# Design review: a nanobody against a Paenibacillus ketoacyl synthase domain protein

The nanobody covered a surface built mostly from loops, where acidic side chains lay beside a leucine and a proline on a neighboring strand. The target was a beta-ketoacyl synthase N-terminal domain-containing protein from Paenibacillus. All structures and binding changes here were computed, not measured.

Target sequence: MKTELTFNVLYSGTRSGGENQSLVDIAIAQMEANRQWLTDLDVLVLCHHANTSHAERNCAKIRRALDLLDTLPLTLGHSGSQAFSHALSLLEWLMSGGEYRRAVCILADEEFGQNGLPLPVQENPLSIIEIMPL

Starting nanobody: QVQLQESGGGLVQPGGSLRLSCAASGSTFSIVIMGWYRQPPGKQREWVATIRPLDRKSYADSVKGRFAISRDNAKNTVYLQMNDLKPEDTAVYYCNAKDPMDISWGQGTQVTVSS

This is the structural model for those sequences.
């Protein structure tokens, strides 16, 4: 059984300086500066458009850097404009039983607009989104 | 791949206590999220309690204050202490182990609370 979800955009931004800092490194820096985002975090979802092994390596990097041993890490492969929809589908199922109450989703691809639809073309390639059941 | 075996179920009167055990083998026990679930007769499986690697514990509202989850990493075993048992606690109890690669389930142990 699925559950209804709400979301709150914690960060959206454009890569500064081009290729000198990966989106994953920017996400780590933002989360280090805002460690309150990690309080009682049950699930971390990384949506990354790298291949599967690179995405897994980056998810492990985030987990180690932020000391998230108690957090369930999930990776979703390259999805383009469907990344948030795929993350929501997974979380609707995972959060339906009450065990998981708070997730953070890192979208290293596109920012979603206030209507829940992806923004056109590369305005904000990194989004960090808090997701909770209603 | 973690293999799980529950034990400690049985028949008990209302108000009684039972302690369930879940022995784990195979995988790295200390870095997995362990949980207890139950399936009442004719109902869907429901979450009961979870213990995380840094000992963060959470409980379903229906069991808070009566049940306690704990873990012994040296024995690779998770426990569920069940106190003040009620007829609605009657179910098959399952443990599970979650890691980034897999979810493993035990075979279940029957708990029956009846006068």
């Amino acid at each position: 059984m699925k559950t209804e979800l709400t979301f709150n955009v914690l960060y959206s931004g454009t890569r500064s300086g081009g290729e000198n800092q990966s989106l994953v490194d920017i996400a780590i820096a933002q989360m280090e500066a805002n460690r309150q985002w990690l309080t009682d975090l049950d699930v971390l979802v990384l949506c990354h458009h790298a291949n599967t092994s690179h995405a897994e390596r980056n998810c492990a990097k985030i987990r180690r850097a932020l000391d998230l041993l108690d957090t369930l890490p999930l990776t979703l492969g390259h999805s383009g404009s469907q990344a948030f929809s795929h993350a929501l589908s997974l979380l609707e199922w995972l959060m339906s039983g009450g065990e998981y109450r708070r997730a953070v989703c890192i979208l290293a691809d596109e920012e979603f607009g206030q209507n829940g639809l992806p923004l056109p073309v590369q305005e904000n390639p990194l989004s960090i989104i808090e997701i909770m059941p209603l | 791949q973690v293999q799980l075996q529950e034990s400690g179920g049985g028949l008990v009167q209302p108000g009684g206590s039972l302690r369930l055990s879940c022995a784990a083998s195979g995988s790295t026990f200390s870095i997995v999220i362990m949980g207890w679930y139950r399936q009442p007769p004719g109902k869907q499986r429901e979450w009961v309690a979870t213990i995380r690697p840094l000992d963060r514990k959470s409980y379903a509202d229906s069991v808070k204050g009566r049940f306690a989850i704990s873990r012994d990493n040296a024995k690779n075993t998770v426990y569920l202490q069940m106190n003040d048992l009620k007829p609605e606690d009657t179910a098959v109890y399952y443990c599970n182990a979650k890691d980034p690669m897999d979810i493993s389930w035990g075979q279940g142990t029957q708990v029956t609370v009846s006068s």

Numbering runs sequentially along each chain and follows no antibody scheme.

At the start, the binder's CDR2 loop set R52 and R56 against the target's aspartates, and P53 and L54 against target L69 and D70. Binder Y37, W47, T50 and K98 gathered around target E99, while binder I33 and P100 met target L72 and P73, respectively. Each variant was compared with its parent, the best design so far.

## 1. R52H

R52H against the target: predicted to be strongly unfavorable. In CDR2, the arginine had formed a salt bridge with target D42 and a hydrogen bond to the backbone of target D70. Histidine, shorter and mostly neutral, probably could not do the same. The variant had no reliable placement and was dropped.

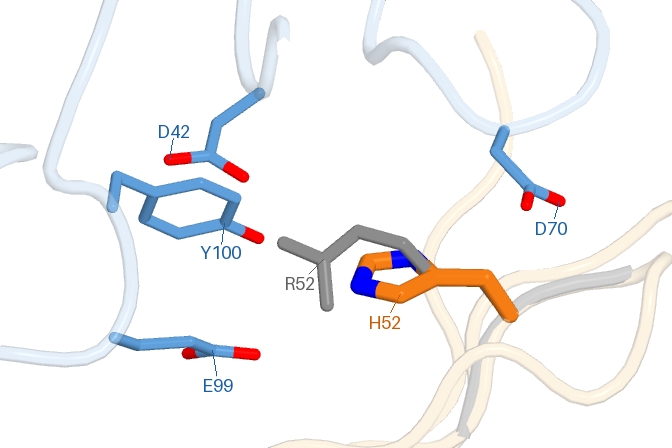
R52H laid onto the parent's pose, with the old side chain gray, the new one orange, and target D42, D70, E99 and Y100 blue. In every panel, a dashed line is a polar contact in that particular model; a bond that most other predictions lack is treated as absent in the text.

## 2. I33V

Flag on I33V: a large predicted affinity loss. The CDR1 isoleucine had rested against target L72. Valine is one carbon smaller and may have fallen short of that leucine, but the modelled complex was too uncertain to tell. The starting design remained the parent.

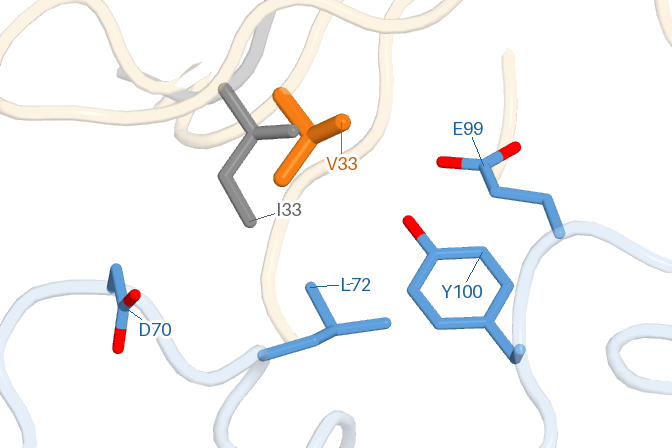
I33V beside target D70, L72, E99 and Y100.

## 3. K98R, P100G and M101A

Logged K98R, P100G and M101A. Predicted affinity for the target: improved. In CDR3, K98 had paired with target E99 and leaned on target Y100. R98 instead lay against target L72 and hydrogen-bonded to that tyrosine.

Binder G100 only grazed target L72, P73 and L74, where the proline had sat against P73. Binder A101 brushed target P73, whereas the methionine had lacked a steady partner. Framework Y37 also gained packing against target E99. No swap could be credited alone, and all three were carried forward.

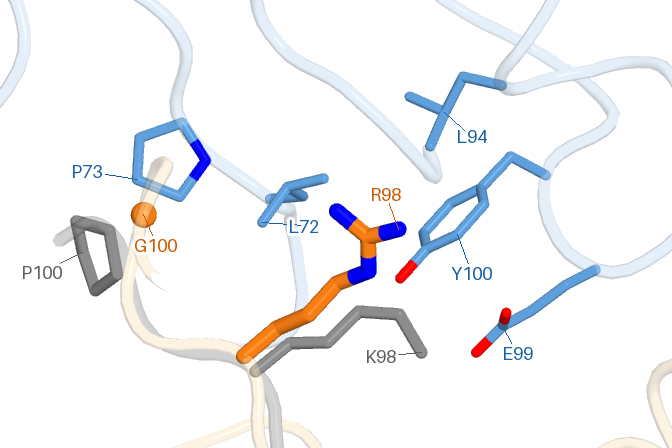
K98R and P100G near target L72, P73, E99 and Y100.

## 4. P53H, L54M and R98W

P53H, L54M and R98W against the target: strongly unfavorable in the model. The CDR2 swaps replaced residues lying on target L69 and D70, and tryptophan replaced the arginine bonded to target Y100. Extra bulk or lost charge may have hurt, but without a dependable pose the cause stayed open. The parent stood.

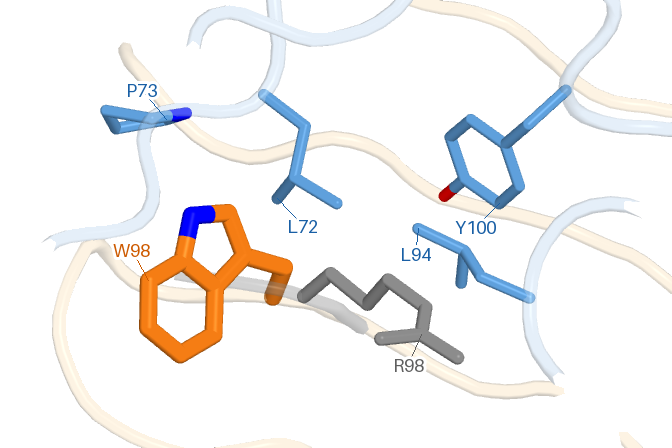
R98W laid onto the parent's pose near target L72, P73 and Y100.

## 5. R52H, L54V and R98G

Flag on R52H, L54V and R98G: a large expected affinity loss. The swaps removed the arginines facing target D42 and Y100 and shortened the leucine beside target L69. No trustworthy complex emerged, and the set was discarded. R52H had been costly alone and may have sufficed here.

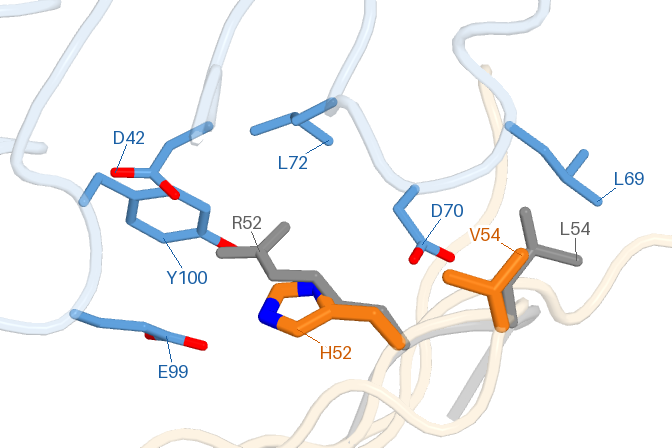
R52H and L54V laid onto the parent's pose near target D42, L69 and D70.

## 6. I33M, R52K and R98P

Logged I33M, R52K and R98P. Computed affinity: much worse. Binder I33 and R98 had both touched target L72, and binder R52 had linked target D42 and D70. Lysine kept the charge, but proline could not offer arginine's hydrogen bond and might have bent CDR3. The variant could not be placed with confidence and was not kept.

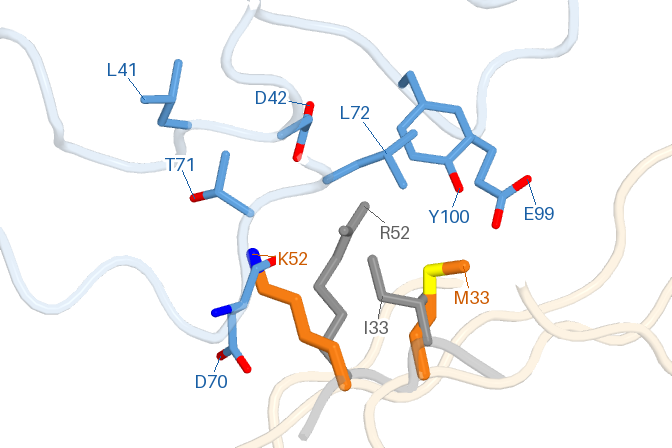
R52K and I33M laid onto the parent's pose near target D42, D70 and L72.

## 7. I31M, G100F and A101S

I31M, G100F and A101S against the target: predicted to be highly unfavorable. Binder I31 in CDR1 had no steady partner, and binder G100 and A101 had only skimmed the region around target P73. Phenylalanine may have crowded that edge, although the pose was too uncertain to show it. The parent was retained.

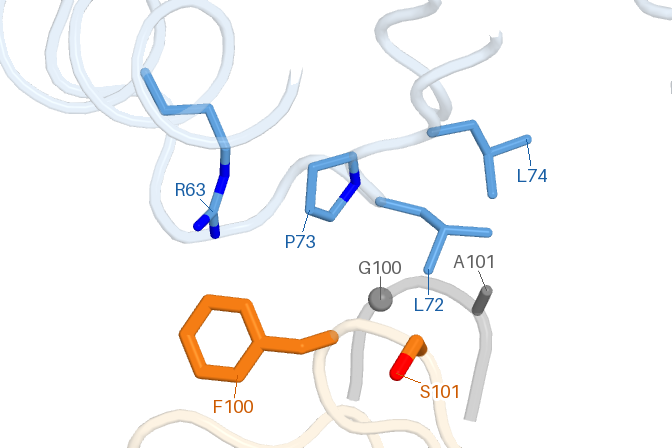
G100F and A101S laid onto the parent's pose near target L72, P73 and L74.

## 8. P53R

Flag on P53R: little predicted change in affinity. The CDR2 proline had lain on target L69 and D70. Arginine stayed against D70 and reached target D67, making a salt bridge and a hydrogen bond to its backbone.

Elsewhere, binder V32 and I33 met target D70, and binder D61 paired with target R101. However, binder I33 left target L72, and binder Y37 and T50 lost packing against target E99. Gains and losses apparently cancelled, and the swap was not adopted.

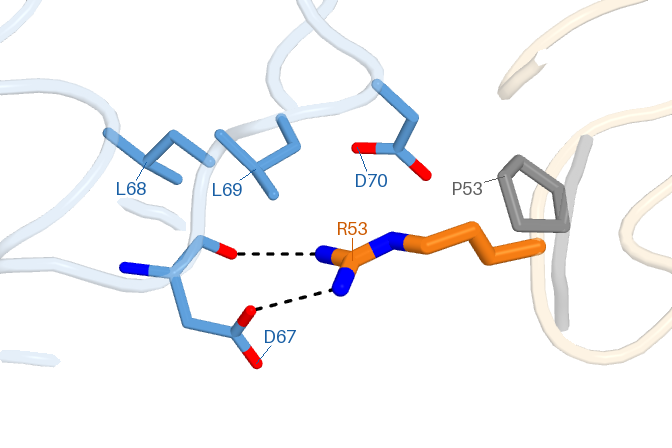
P53R near target D67, L69 and D70, with the parent laid onto the new pose.

## 9. L54N

Logged L54N. Modelled affinity: sharply worsened. The CDR2 leucine had covered target L69 and D70, with its backbone hydrogen-bonded to the latter. Polar asparagine probably made a poor substitute for that nonpolar surface. It gave no reliable pose, and leucine stayed.

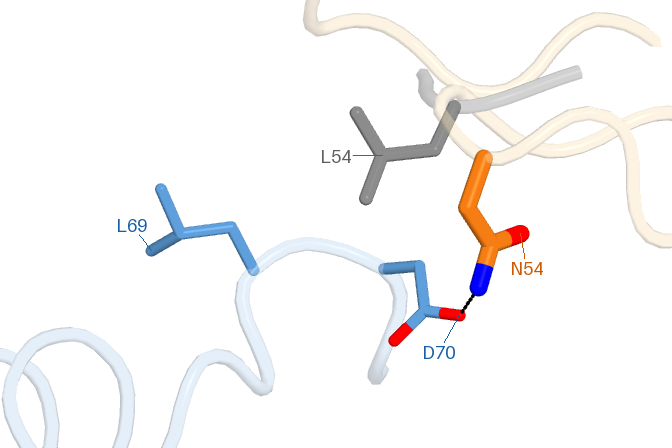
L54N beside target L69 and D70.

## 10. L54R

L54R against the target: predicted to be unfavorable. Arginine traded the leucine's contacts with target L69 and D70 for a salt bridge to target D67. Binder R56 and R98 gained bridges to target D70 and E99, respectively, while binder Y37 lost packing against E99. The added charge pairs seemingly did not repay the lost fit, so the parent stood.

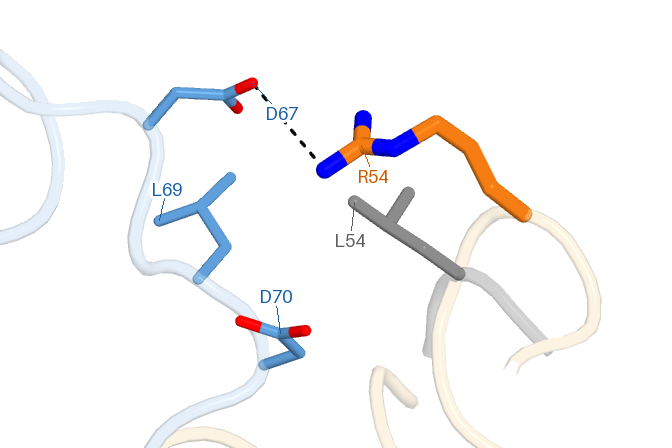
L54R beside target D67, L69 and D70.

## 11. R52E

Flag on R52E: a large computed affinity loss. The swap put a negative charge where arginine had engaged target D42 and D70. Repulsion was the likely cause, though no dependable complex was available to confirm it. Arginine stayed.

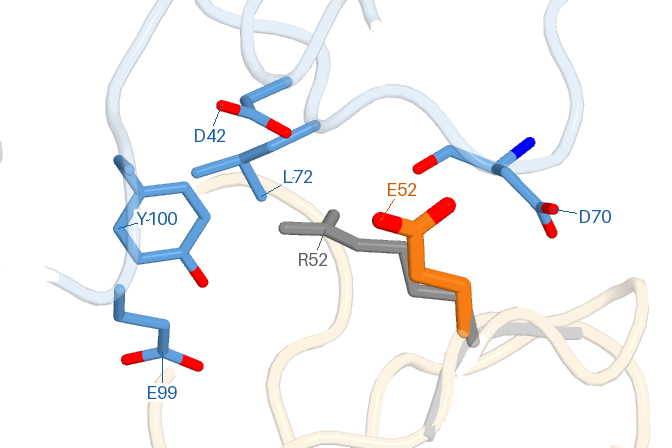
R52E laid onto the parent's pose near target D42 and D70.

## 12. I33M, R52I and R56H

Logged I33M, R52I and R56H. Expected affinity: far worse. Both CDR2 arginines had formed salt bridges with target D42, and binder I33 had touched target L72. Stripping positive charge from beside an acidic loop plausibly explained the loss, but the variant's placement was uncertain and its swaps could not be separated. It was dropped.

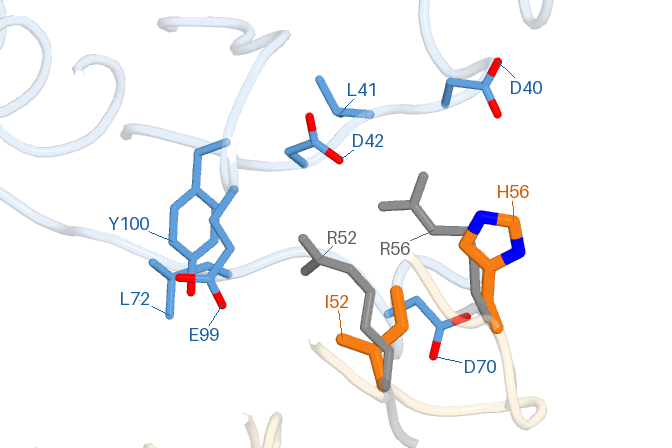
R56H and R52I laid onto the parent's pose near target D40, D42 and D70.

## 13. R56V

R56V against the target: computed to be strongly unfavorable. Short, uncharged valine could not reproduce this CDR2 arginine's salt bridge to target D42. No convincing pose remained even with binder R52 intact, which suggested that both arginines mattered. The parent was kept.

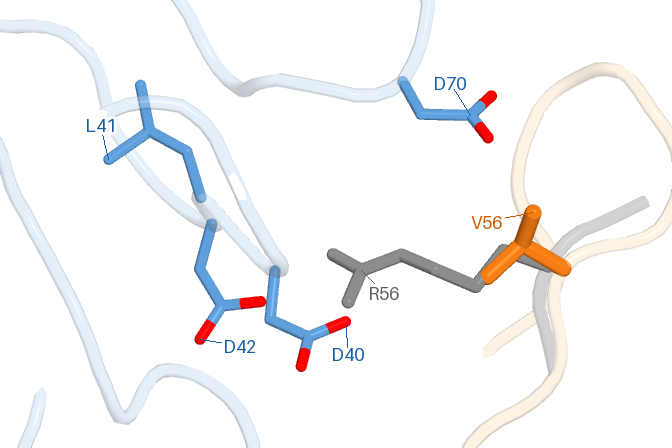
R56V laid onto the parent's pose near target D40, D42 and D70.

## 14. S58R

Flag on S58R: a predicted affinity gain. The CDR2 serine had made no lasting contact. Arginine formed a salt bridge with target D42, hydrogen-bonded to the backbone of target E99 and lay along target R101. Binder R52 also gained a hydrogen bond to the backbone of target D42. These additions apparently outweighed the like charge of the nearby target arginine, and the variant became the parent.

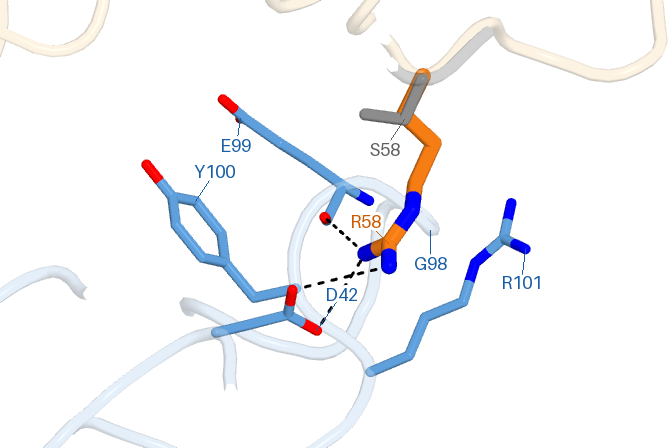
S58R near target D42, E99 and R101.

## 15. R52K

Logged R52K. Predicted affinity: worsened. Lysine kept the salt bridge to target D42 and the contacts with target D70, but no longer lay against D42 or bonded to its backbone. Binder R98 also left target L72 and paired with target E99. Charge alone seemed insufficient, perhaps because arginine's broad, flat tip can serve more partners at once. Arginine was retained.

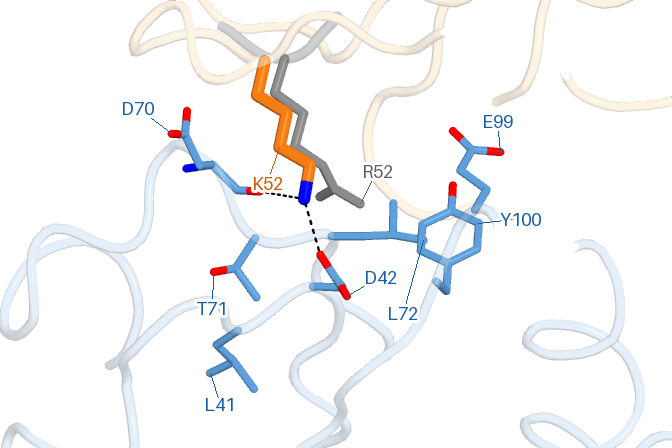
R52K near target D42, D70, L72 and E99.

## 16. T50N, P53K and R58V

T50N, P53K and R58V against the target: predicted to be strongly unfavorable. In CDR2, N50 only brushed target E99, to which threonine had hydrogen-bonded. K53 exchanged the proline's packing against target L69 and D70 for a hydrogen bond from its own backbone to D70. V58 held none of the arginine's contacts with target D42, E99 and R101.

Binder R56 and R98 also lost hydrogen bonds to target L41 and Y100, respectively, although binder I33 gained contact with that tyrosine. The thinner polar network probably accounted for the result, and the parent stood.

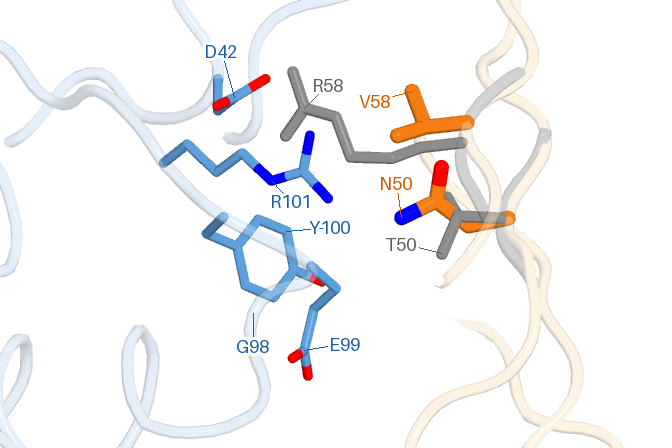
R58V and T50N near target D42, E99 and R101.

## 17. I33V

Flag on I33V: a predicted affinity gain. Valine settled against target D70, where isoleucine had met target L72. Binder T50 and P53 lost packing against target E99 and L69, respectively, and binder R56 lost its bond to the backbone of target L41. These contacts did not readily explain the gain.

The same swap had been very costly in the starting design, so the intervening CDR3 swaps, S58R or both probably changed what this position could accept. This time it was kept.

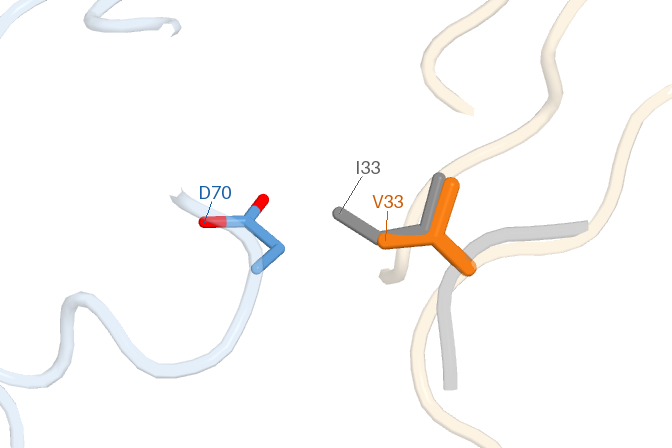
I33V beside target D70, with the parent laid onto the new pose.

## The resulting design

The best design carried I33V, S58R, K98R, P100G and M101A. It was predicted to bind far better than the start, with moderate confidence in the modelled interface.

Final nanobody: QVQLQESGGGLVQPGGSLRLSCAASGSTFSIVVMGWYRQPPGKQREWVATIRPLDRKRYADSVKGRFAISRDNAKNTVYLQMNDLKPEDTAVYYCNARDGADISWGQGTQVTVSS

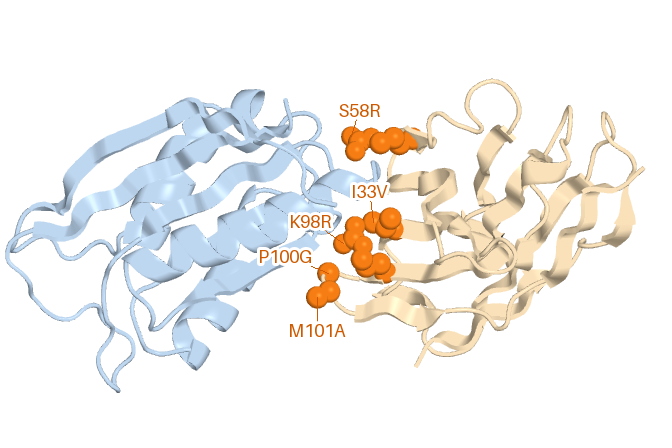
The whole final complex, with the target pale blue, the binder pale orange and the side chains that differ from the start as orange spheres.

## What this target wanted from a binder

The predictions favored arginines at binder positions 52, 56 and 58, facing the acidic loops. In the final model, R52 and R58 paired with target D42, and R56 with target D70. Binder Y37, W47 and T50 held target E99 through aromatic packing and hydroxyl hydrogen bonds, though none was varied alone.

In CDR3, the favored combination was R98, lying on target L72 and bonded to the backbone of target D70 and T71, with small residues at binder positions 100 and 101. Binder position 53 accepted proline or arginine. Position 54 preferred leucine to asparagine or arginine, despite showing no steady contact in the final model.

The predictions argued against replacing binder R52, even with lysine, or putting valine in place of R56. Bulk at binder position 100 was suspect, but was tried only alongside other swaps. Extra salt bridges did not help when they came at the expense of packing, and valine at binder position 33 was favored only once the other retained swaps were in place.